A nanobody against a MarR family transcriptional regulator

The starting design was a 113-residue nanobody set against a MarR family winged helix-turn-helix transcriptional regulator from Companilactobacillus. All structures and effects on binding described here came from computational prediction, not from laboratory measurement.

Target sequence: MKNIGYLAQDISILHRQYYKDTREQFDALKLNPTAACILLSVGDYPEITQNHVARLLVVDKGLATREIKKMETLGYLSKHDGSGKSKILELTENGAQVVDQIQDIRKKWWEKRFADTGLTEDSPLVASIERVVDSIVDPVEE

Starting nanobody: EVQLVESGGGVVQPGGSLRLSCVASRIKLENHFVAWYRQTPGNQRDWLATIASSGSLEYADSVKGRFTVSRDNAKNTVYLQMNSLRPEDTALYYCRDRFILYWGQGTLVTVSS

Predicted starting complex, target first:
Amino acid sequence: MKNIGYLAQDISILHRQYYKDTREQFDALKLNPTAACILLSVGDYPEITQNHVARLLVVDKGLATREIKKMETLGYLSKHDGSGKSKILELTENGAQVVDQIQDIRKKWWEKRFADTGLTEDSPLVASIERVVDSIVDPVEE
Amino acid sequence: EVQLVESGGGVVQPGGSLRLSCVASRIKLENHFVAWYRQTPGNQRDWLATIASSGSLEYADSVKGRFTVSRDNAKNTVYLQMNSLRPEDTALYYCRDRFILYWGQGTLVTVSS
């Protein structure tokens, strides 16, 4: 009988298969899956900062810095002065078009996973996964 | 700044009902996962329910059948309908979106006779 620790293996399998299946499409956009998540976060949260993105996605700050700089050079996003001393990130028009393509790529991949297993996207599994992820990305107290 | 604001708390008798609101500013909740939590003094916040943009719902066993989460995208609001309230439901109630990295002030629900 497998214990609950085997979920770590299951998550790794899902991630590796996702990466393999989507690699050519993301290569055409000059993004890896991590960069794609960063760009989506810039689209989803007005005035998000580089540190905020790194914390939100649980990615290394150095990695986030490198991927953000790359996407700025590609013309997908820009940095602006925010209130106070922090810089905020914003999608360019081209970045918004790339975000739409990323969303389509990711949506289609998950739709196939669900279709192949008879699950639907209103399954409690979706809410349960988000609940577990929320426990990792903790808000700060005021 | 991007915020979630909880409201609708109050004092009710056991068996009563309340509807809590979670209103977002500067983000559209229609594409987000929103969760409800509650907290009593000296304890960690307890998860109550999650509503996904996909329609996926999950409830904690302690509130299943009594609490219902719903979404009104036109008002950018998520609701927690609480029925058949019990004294143990007395708590400070919070809503959460993962993109917002801080807790709001919450809304107090007191269930007492």

Residues are numbered sequentially along each chain, not by an antibody scheme. The nanobody lay across two stretches of the target, one from about Asp44 to Leu56 and the other from Glu121 toward the C-terminus. Its CDR3 spanned both, with Phe99 and Leu101 touching the first and Arg96 and Arg98 reaching the second. From CDR1, Arg26 paired with target Glu47, and Phe33 rested on target Val126 and Glu130. CDR2 ran beside target residues 121 to 128. Each variant carried one nanobody mutation and was compared with the working design, the best found up to that point.

I27V, in CDR1, gave a predicted loss. Valine touched target Pro46 just as isoleucine had, but contacts shifted elsewhere. Nanobody Thr50 and Ser56 let go of target Ala127, for example, while nanobody Glu58 gained a salt bridge to target Arg131. The shorter side chain may have changed how the nanobody was seated, though the local contacts did not explain the result.

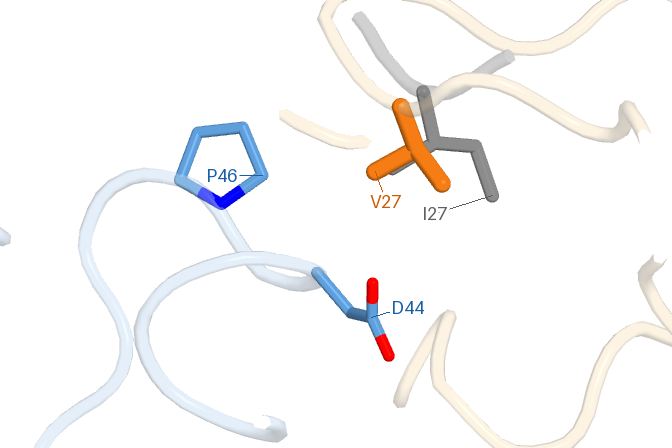
I27V near target Asp44 and Pro46, with the old side chain in gray, the new one in orange and target residues in blue. Throughout, dashed lines are the polar contacts of just the one model drawn; a bond that most other predictions lack is treated as absent in the text.

F33Y, also in CDR1, brought a large predicted loss. Phenylalanine had lain against target Val126 and Glu130, whereas with tyrosine the complex could not be modelled reliably. The only addition was a hydroxyl at the tip of the ring, which suggested that the site had little room for a longer side chain.

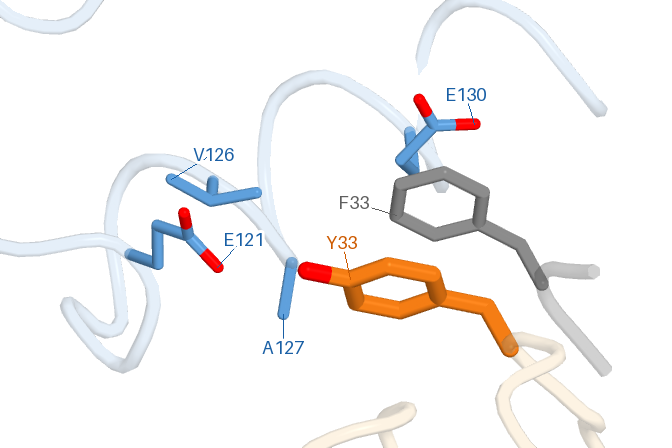
F33Y with target Glu121, Val126, Ala127 and Glu130.

F99S, in CDR3, left predicted binding about the same. The phenyl ring had touched target Ser41, Asp44, Tyr45 and Leu56. Serine retained only Tyr45 among these, along with the backbone hydrogen bond to target His52, while nanobody Tyr102 picked up target Val140 and Glu142. The ring apparently contributed little on balance, despite its many neighbors. Phe99 stayed.

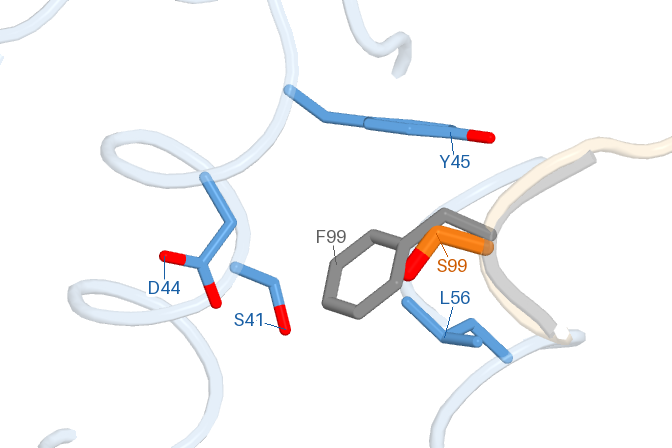
F99S with target Ser41, Asp44, Tyr45 and Leu56.

The CDR2 mutation T50L produced a predicted loss. Threonine had rested on target Ala127, and leucine met target Arg131 instead. Nanobody Phe33 left target Val126 and gained Arg131 and Asp134, while nanobody Ser54 and Ser56 lost their packing against target Glu121 and Asp122. The larger side chain seemed to push the interface along the helix, and a new hydrogen bond from nanobody Tyr37 to target Asp134 did not compensate.

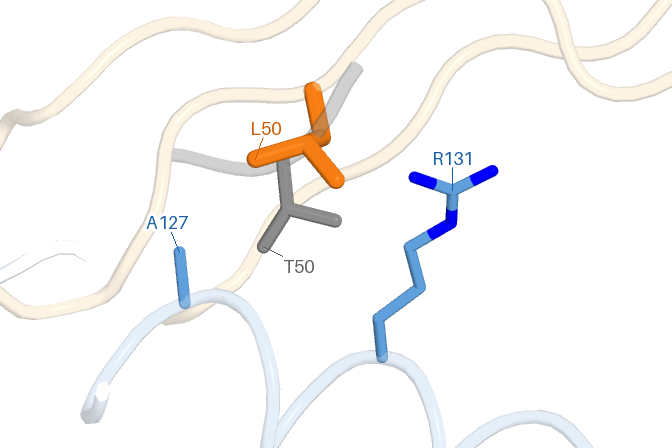
T50L with target Ala127 and Arg131.

With F33T came a large predicted gain. Threonine gave up the ring's contact with target Val126 but stayed against Glu130 and formed a hydrogen bond to it. A small hydroxyl-bearing side chain probably suited this acidic neighbor better than an aromatic ring did. Elsewhere, nanobody Ser56 settled against target Ala127, Glu58 paired with target Arg131, and Tyr102 reached target Val140. This variant became the working design.

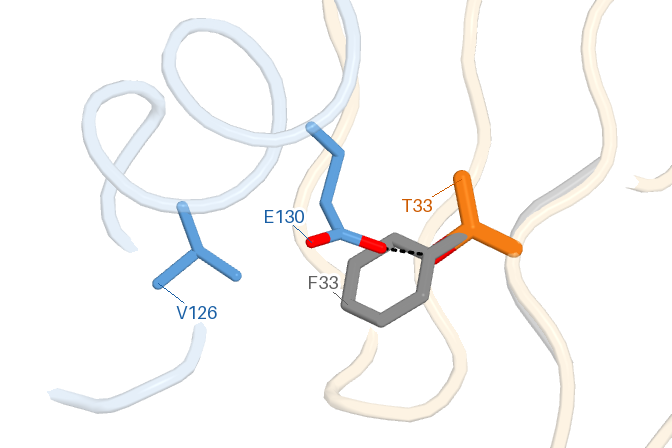
F33T with target Val126 and Glu130.

E58D, in CDR2, made no appreciable difference to predicted binding. The shorter aspartate kept the hydrogen bond to target Ser128 but lost the packing there and the salt bridge to target Arg131. The pairing of nanobody Arg45 with target Glu141 also disappeared. Neither salt bridge appeared to be essential, perhaps because water competes well for charges at the edge of an interface. Glu58 was retained.

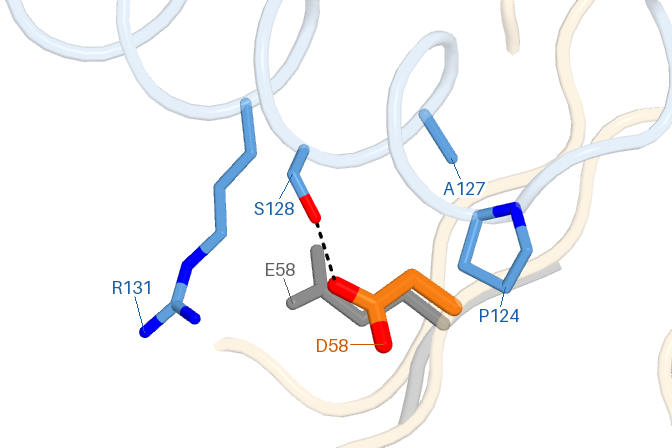
E58D with target Pro124, Ala127, Ser128 and Arg131.

T33V resulted in a predicted loss. Valine has nearly the shape of threonine, with a methyl in place of the hydroxyl, and it still touched target Glu130 but could not hydrogen-bond to it. With no other contacts changing, the comparison pointed to the hydroxyl itself as part of threonine's advantage.

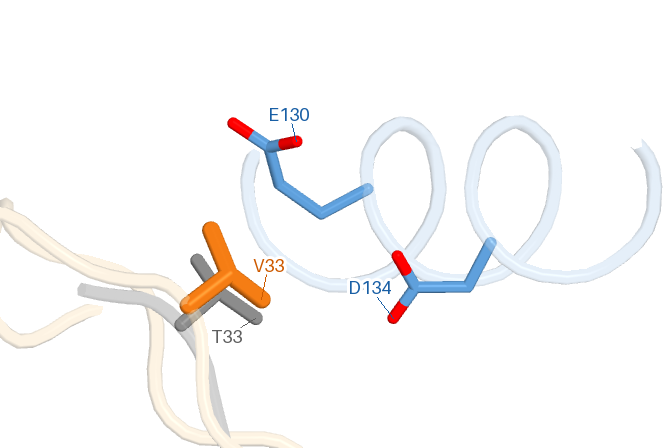
T33V with target Glu130 and Asp134.

R96K, in CDR3, led to a predicted loss. Arginine had hydrogen-bonded to the backbone of target Asp134 and Val137 and lain against Asp134 and Pro139. Lysine kept only the Pro139 contact, and the bond from nanobody Thr33 to target Glu130 was lost as well. Positive charge alone seemed insufficient, probably because the broad guanidinium group can bridge backbone carbonyls at a helix end more readily than lysine's amine can.

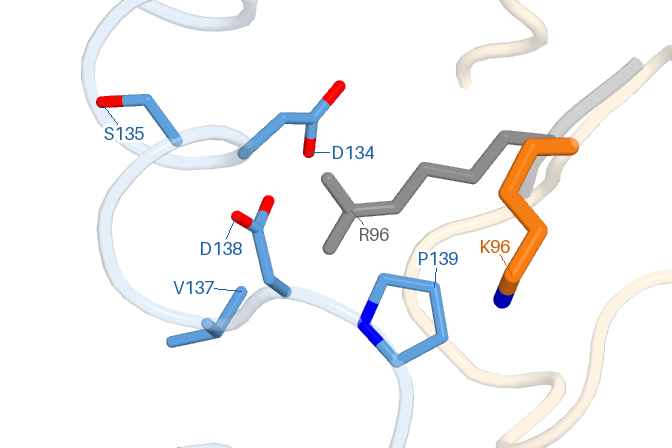
R96K with target Asp134, Ser135, Val137, Asp138 and Pro139.

For H32M, in CDR1, the outcome was a predicted loss. Histidine had only grazed target Asp44, and methionine made a similarly faint contact with target Tyr45. Such marginal contacts offered no clear explanation.

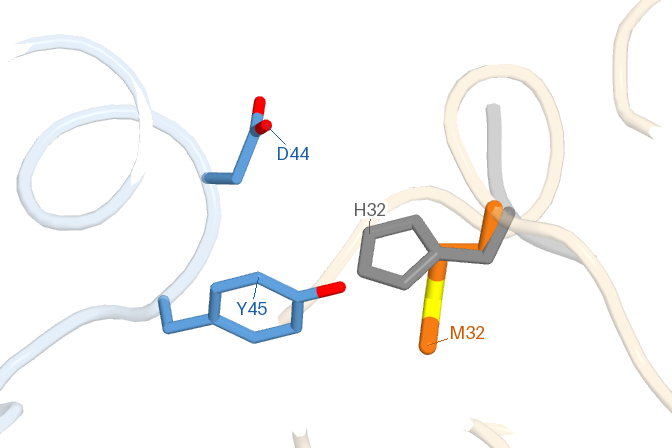
H32M with target Asp44 and Tyr45.

R26H, in the same loop, registered a predicted loss. Arginine had formed a salt bridge with target Glu47, whereas histidine had no persistent partner on the target. Being shorter and mostly uncharged at neutral pH, histidine was probably unable to maintain that pairing.

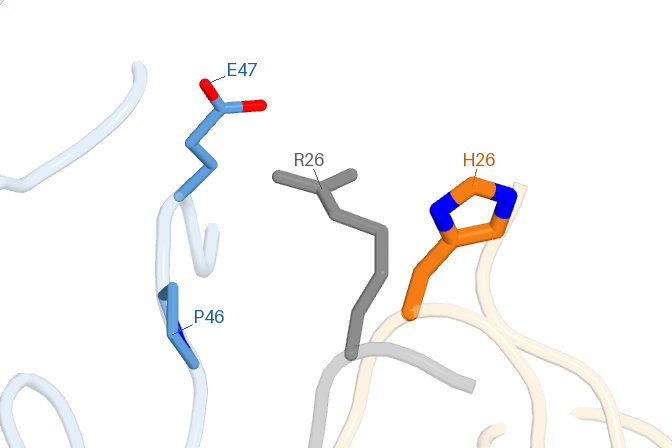
R26H with target Pro46 and Glu47.

R98V, in CDR3, caused a large predicted loss. Arginine had lain against target Leu56, Val133, Asp134 and Val137, formed salt bridges with Glu130 and Asp134, and hydrogen-bonded to the Glu130 backbone. Valine merely brushed Asp134 and Val137. The site appeared to need both parts of arginine, the long aliphatic stem for the nonpolar residues and the charged tip for the acids.

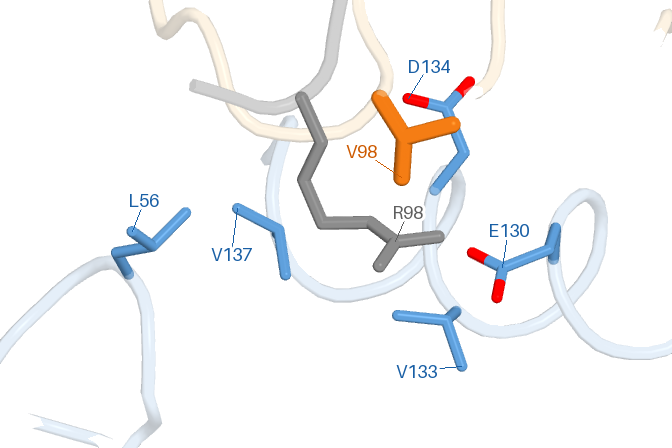
R98V with target Leu56, Glu130, Val133, Asp134 and Val137.

F99G yielded a predicted gain. The ring's contacts with target Asp44, Tyr45 and Leu56 vanished, but the glycine backbone kept the hydrogen bond to His52 and added one to Tyr45. Nanobody His32 now touched and hydrogen-bonded to target Tyr45, and Arg26 met target Pro46. Nanobody Val2 left target Tyr45, and Arg45 lost target Glu141. Since serine here had been neutral, the benefit may have required the extra room or backbone freedom of having no side chain at all. The working design now carried Thr33 and Gly99.

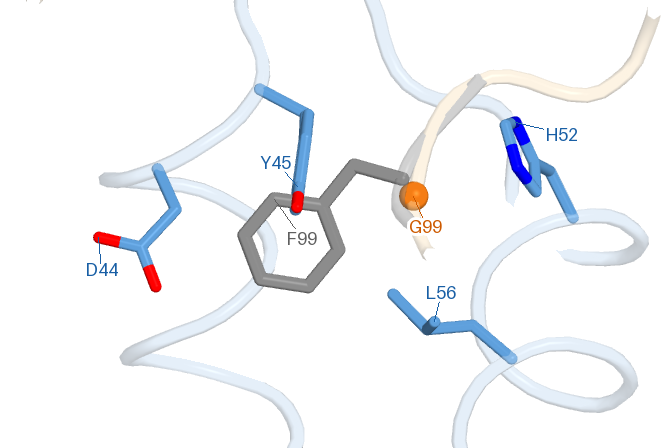
F99G with target Asp44, Tyr45, His52 and Leu56.

L57M, in CDR2, was essentially neutral for predicted binding. Both leucine and methionine only skimmed target Pro124 and Ala127, so the exchange had little to act on, although nanobody Arg26 lost its contact with target Pro46. Leu57 was kept.

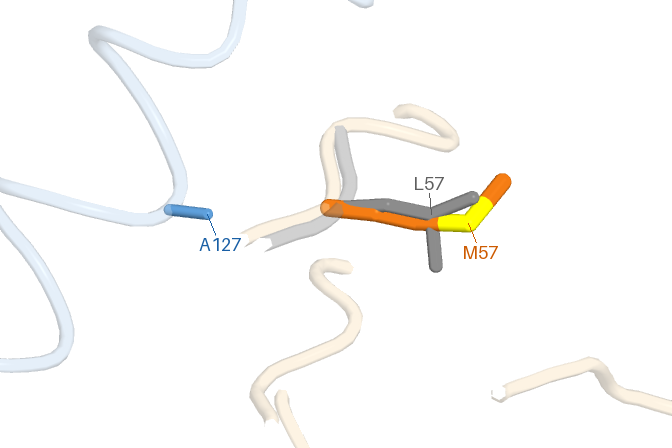
L57M beside target Ala127.

T33F, which restored the original residue alongside Gly99, gave a predicted loss. The ring regained target Val126 and still touched Glu130, but the hydrogen bond was gone. Nanobody Ser56 and Arg26 also lost their packing on target Ala127 and Pro46, respectively, while Glu58 gained a bond to the backbone of target Ser128. Threonine was thus preferred to phenylalanine with either Phe99 or Gly99 in place.

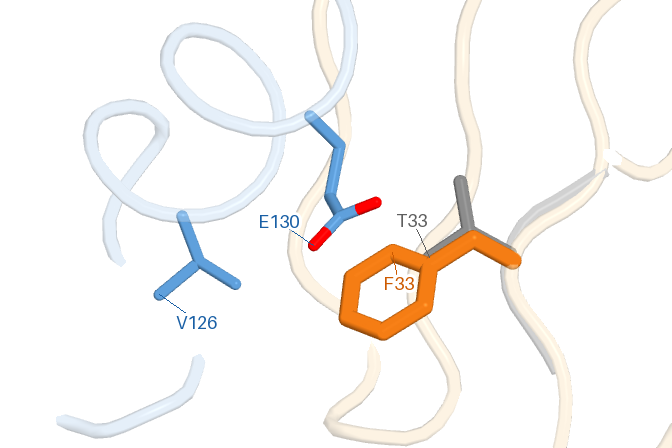
T33F with target Val126 and Glu130.

R96F brought a large predicted loss. No trustworthy arrangement of the complex emerged, so the new contacts could not be read. A phenyl ring cannot donate the hydrogen bonds that arginine had made to the backbone of target Asp134 and Val137. It also lacks the charge and flexibility that lysine had retained, which may explain the steeper decline.

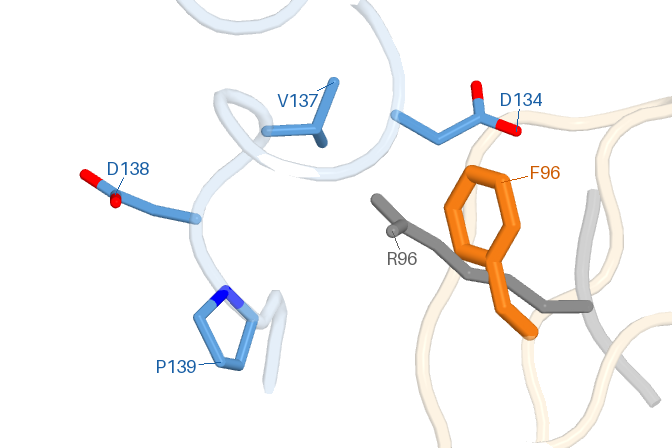
R96F with target Asp134, Val137, Asp138 and Pro139.

A predicted loss followed from R98K. Lysine preserved the contacts with target Leu56 and Val133 and the salt bridge to Glu130. It lost Val137, the salt bridge and packing with Asp134, and the bond to the Glu130 backbone. A long, positive side chain seemed to do part of the job, consistent with a milder penalty than valine's, but only arginine engaged Glu130 and Asp134 together.

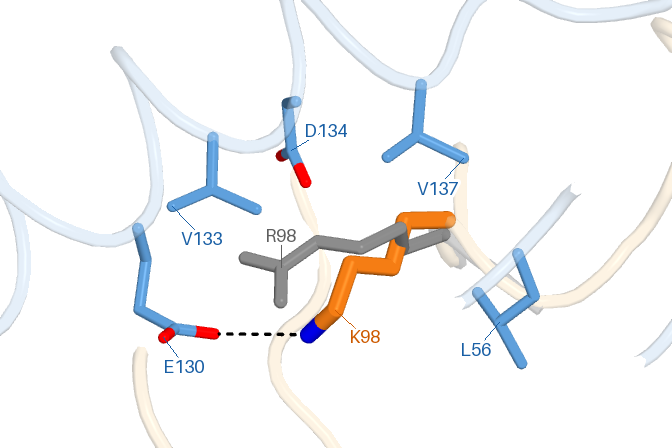
R98K with target Leu56, Glu130, Val133, Asp134 and Val137.

G99T produced a large predicted loss. Glycine had bonded through its backbone to target Tyr45 and His52, while threonine left the nanobody without a dependable placement. Size alone was an unlikely cause, since both serine and the much larger phenylalanine had been accommodated earlier. Threonine branches at its beta carbon, right beside the main chain, and this may have obstructed the loop shape needed for backbone bonding.

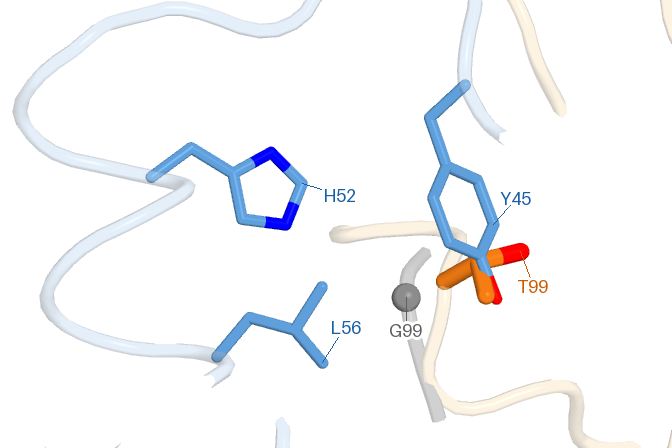
G99T laid onto the earlier design's pose, with target Tyr45, His52 and Leu56.

The best design overall carried F33T and F99G. It showed a large predicted gain over the start, and its interface was modelled with confidence.

Final nanobody: EVQLVESGGGVVQPGGSLRLSCVASRIKLENHTVAWYRQTPGNQRDWLATIASSGSLEYADSVKGRFTVSRDNAKNTVYLQMNSLRPEDTALYYCRDRGILYWGQGTLVTVSS

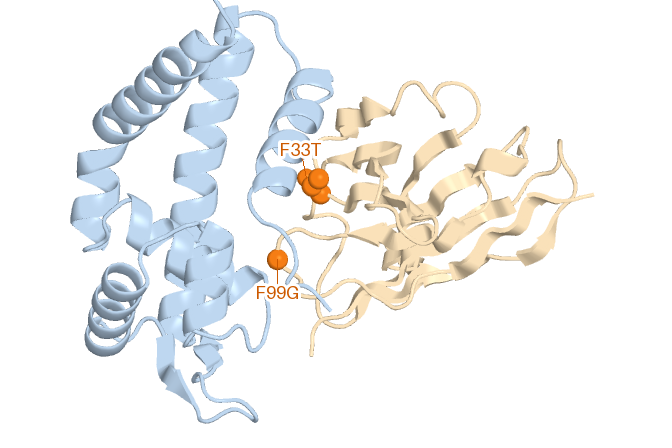
The whole final complex, with the target in pale blue, the nanobody in pale orange and the side chains that differ from the start as orange spheres.

For this target, the predictions favored a binder that met the acidic helix face around Glu130 and Asp134 with well-placed hydrogen-bond donors. Nanobody position 98 did best with arginine, which paired with those acids while lying against target Leu56, Val133 and Val137. Position 96 also favored arginine, for the target backbone at Asp134 and Val137, and lysine was an incomplete substitute at either position. Position 33 favored threonine, small and able to bond to target Glu130, over valine or an aromatic ring.

Near target Tyr45 and His52, the predictions favored glycine at nanobody position 99, bonding through its backbone, with nanobody His32 and Asp97 also engaging Tyr45. They supported keeping nanobody Arg26 opposite target Glu47, the compact Thr50 against target Ala127, and Ile27 for less evident reasons. Nanobody positions 57 and 58 tolerated the conservative changes tried. The choices most strongly disfavored in prediction were tyrosine at 33, phenylalanine at 96, valine at 98 and threonine at 99.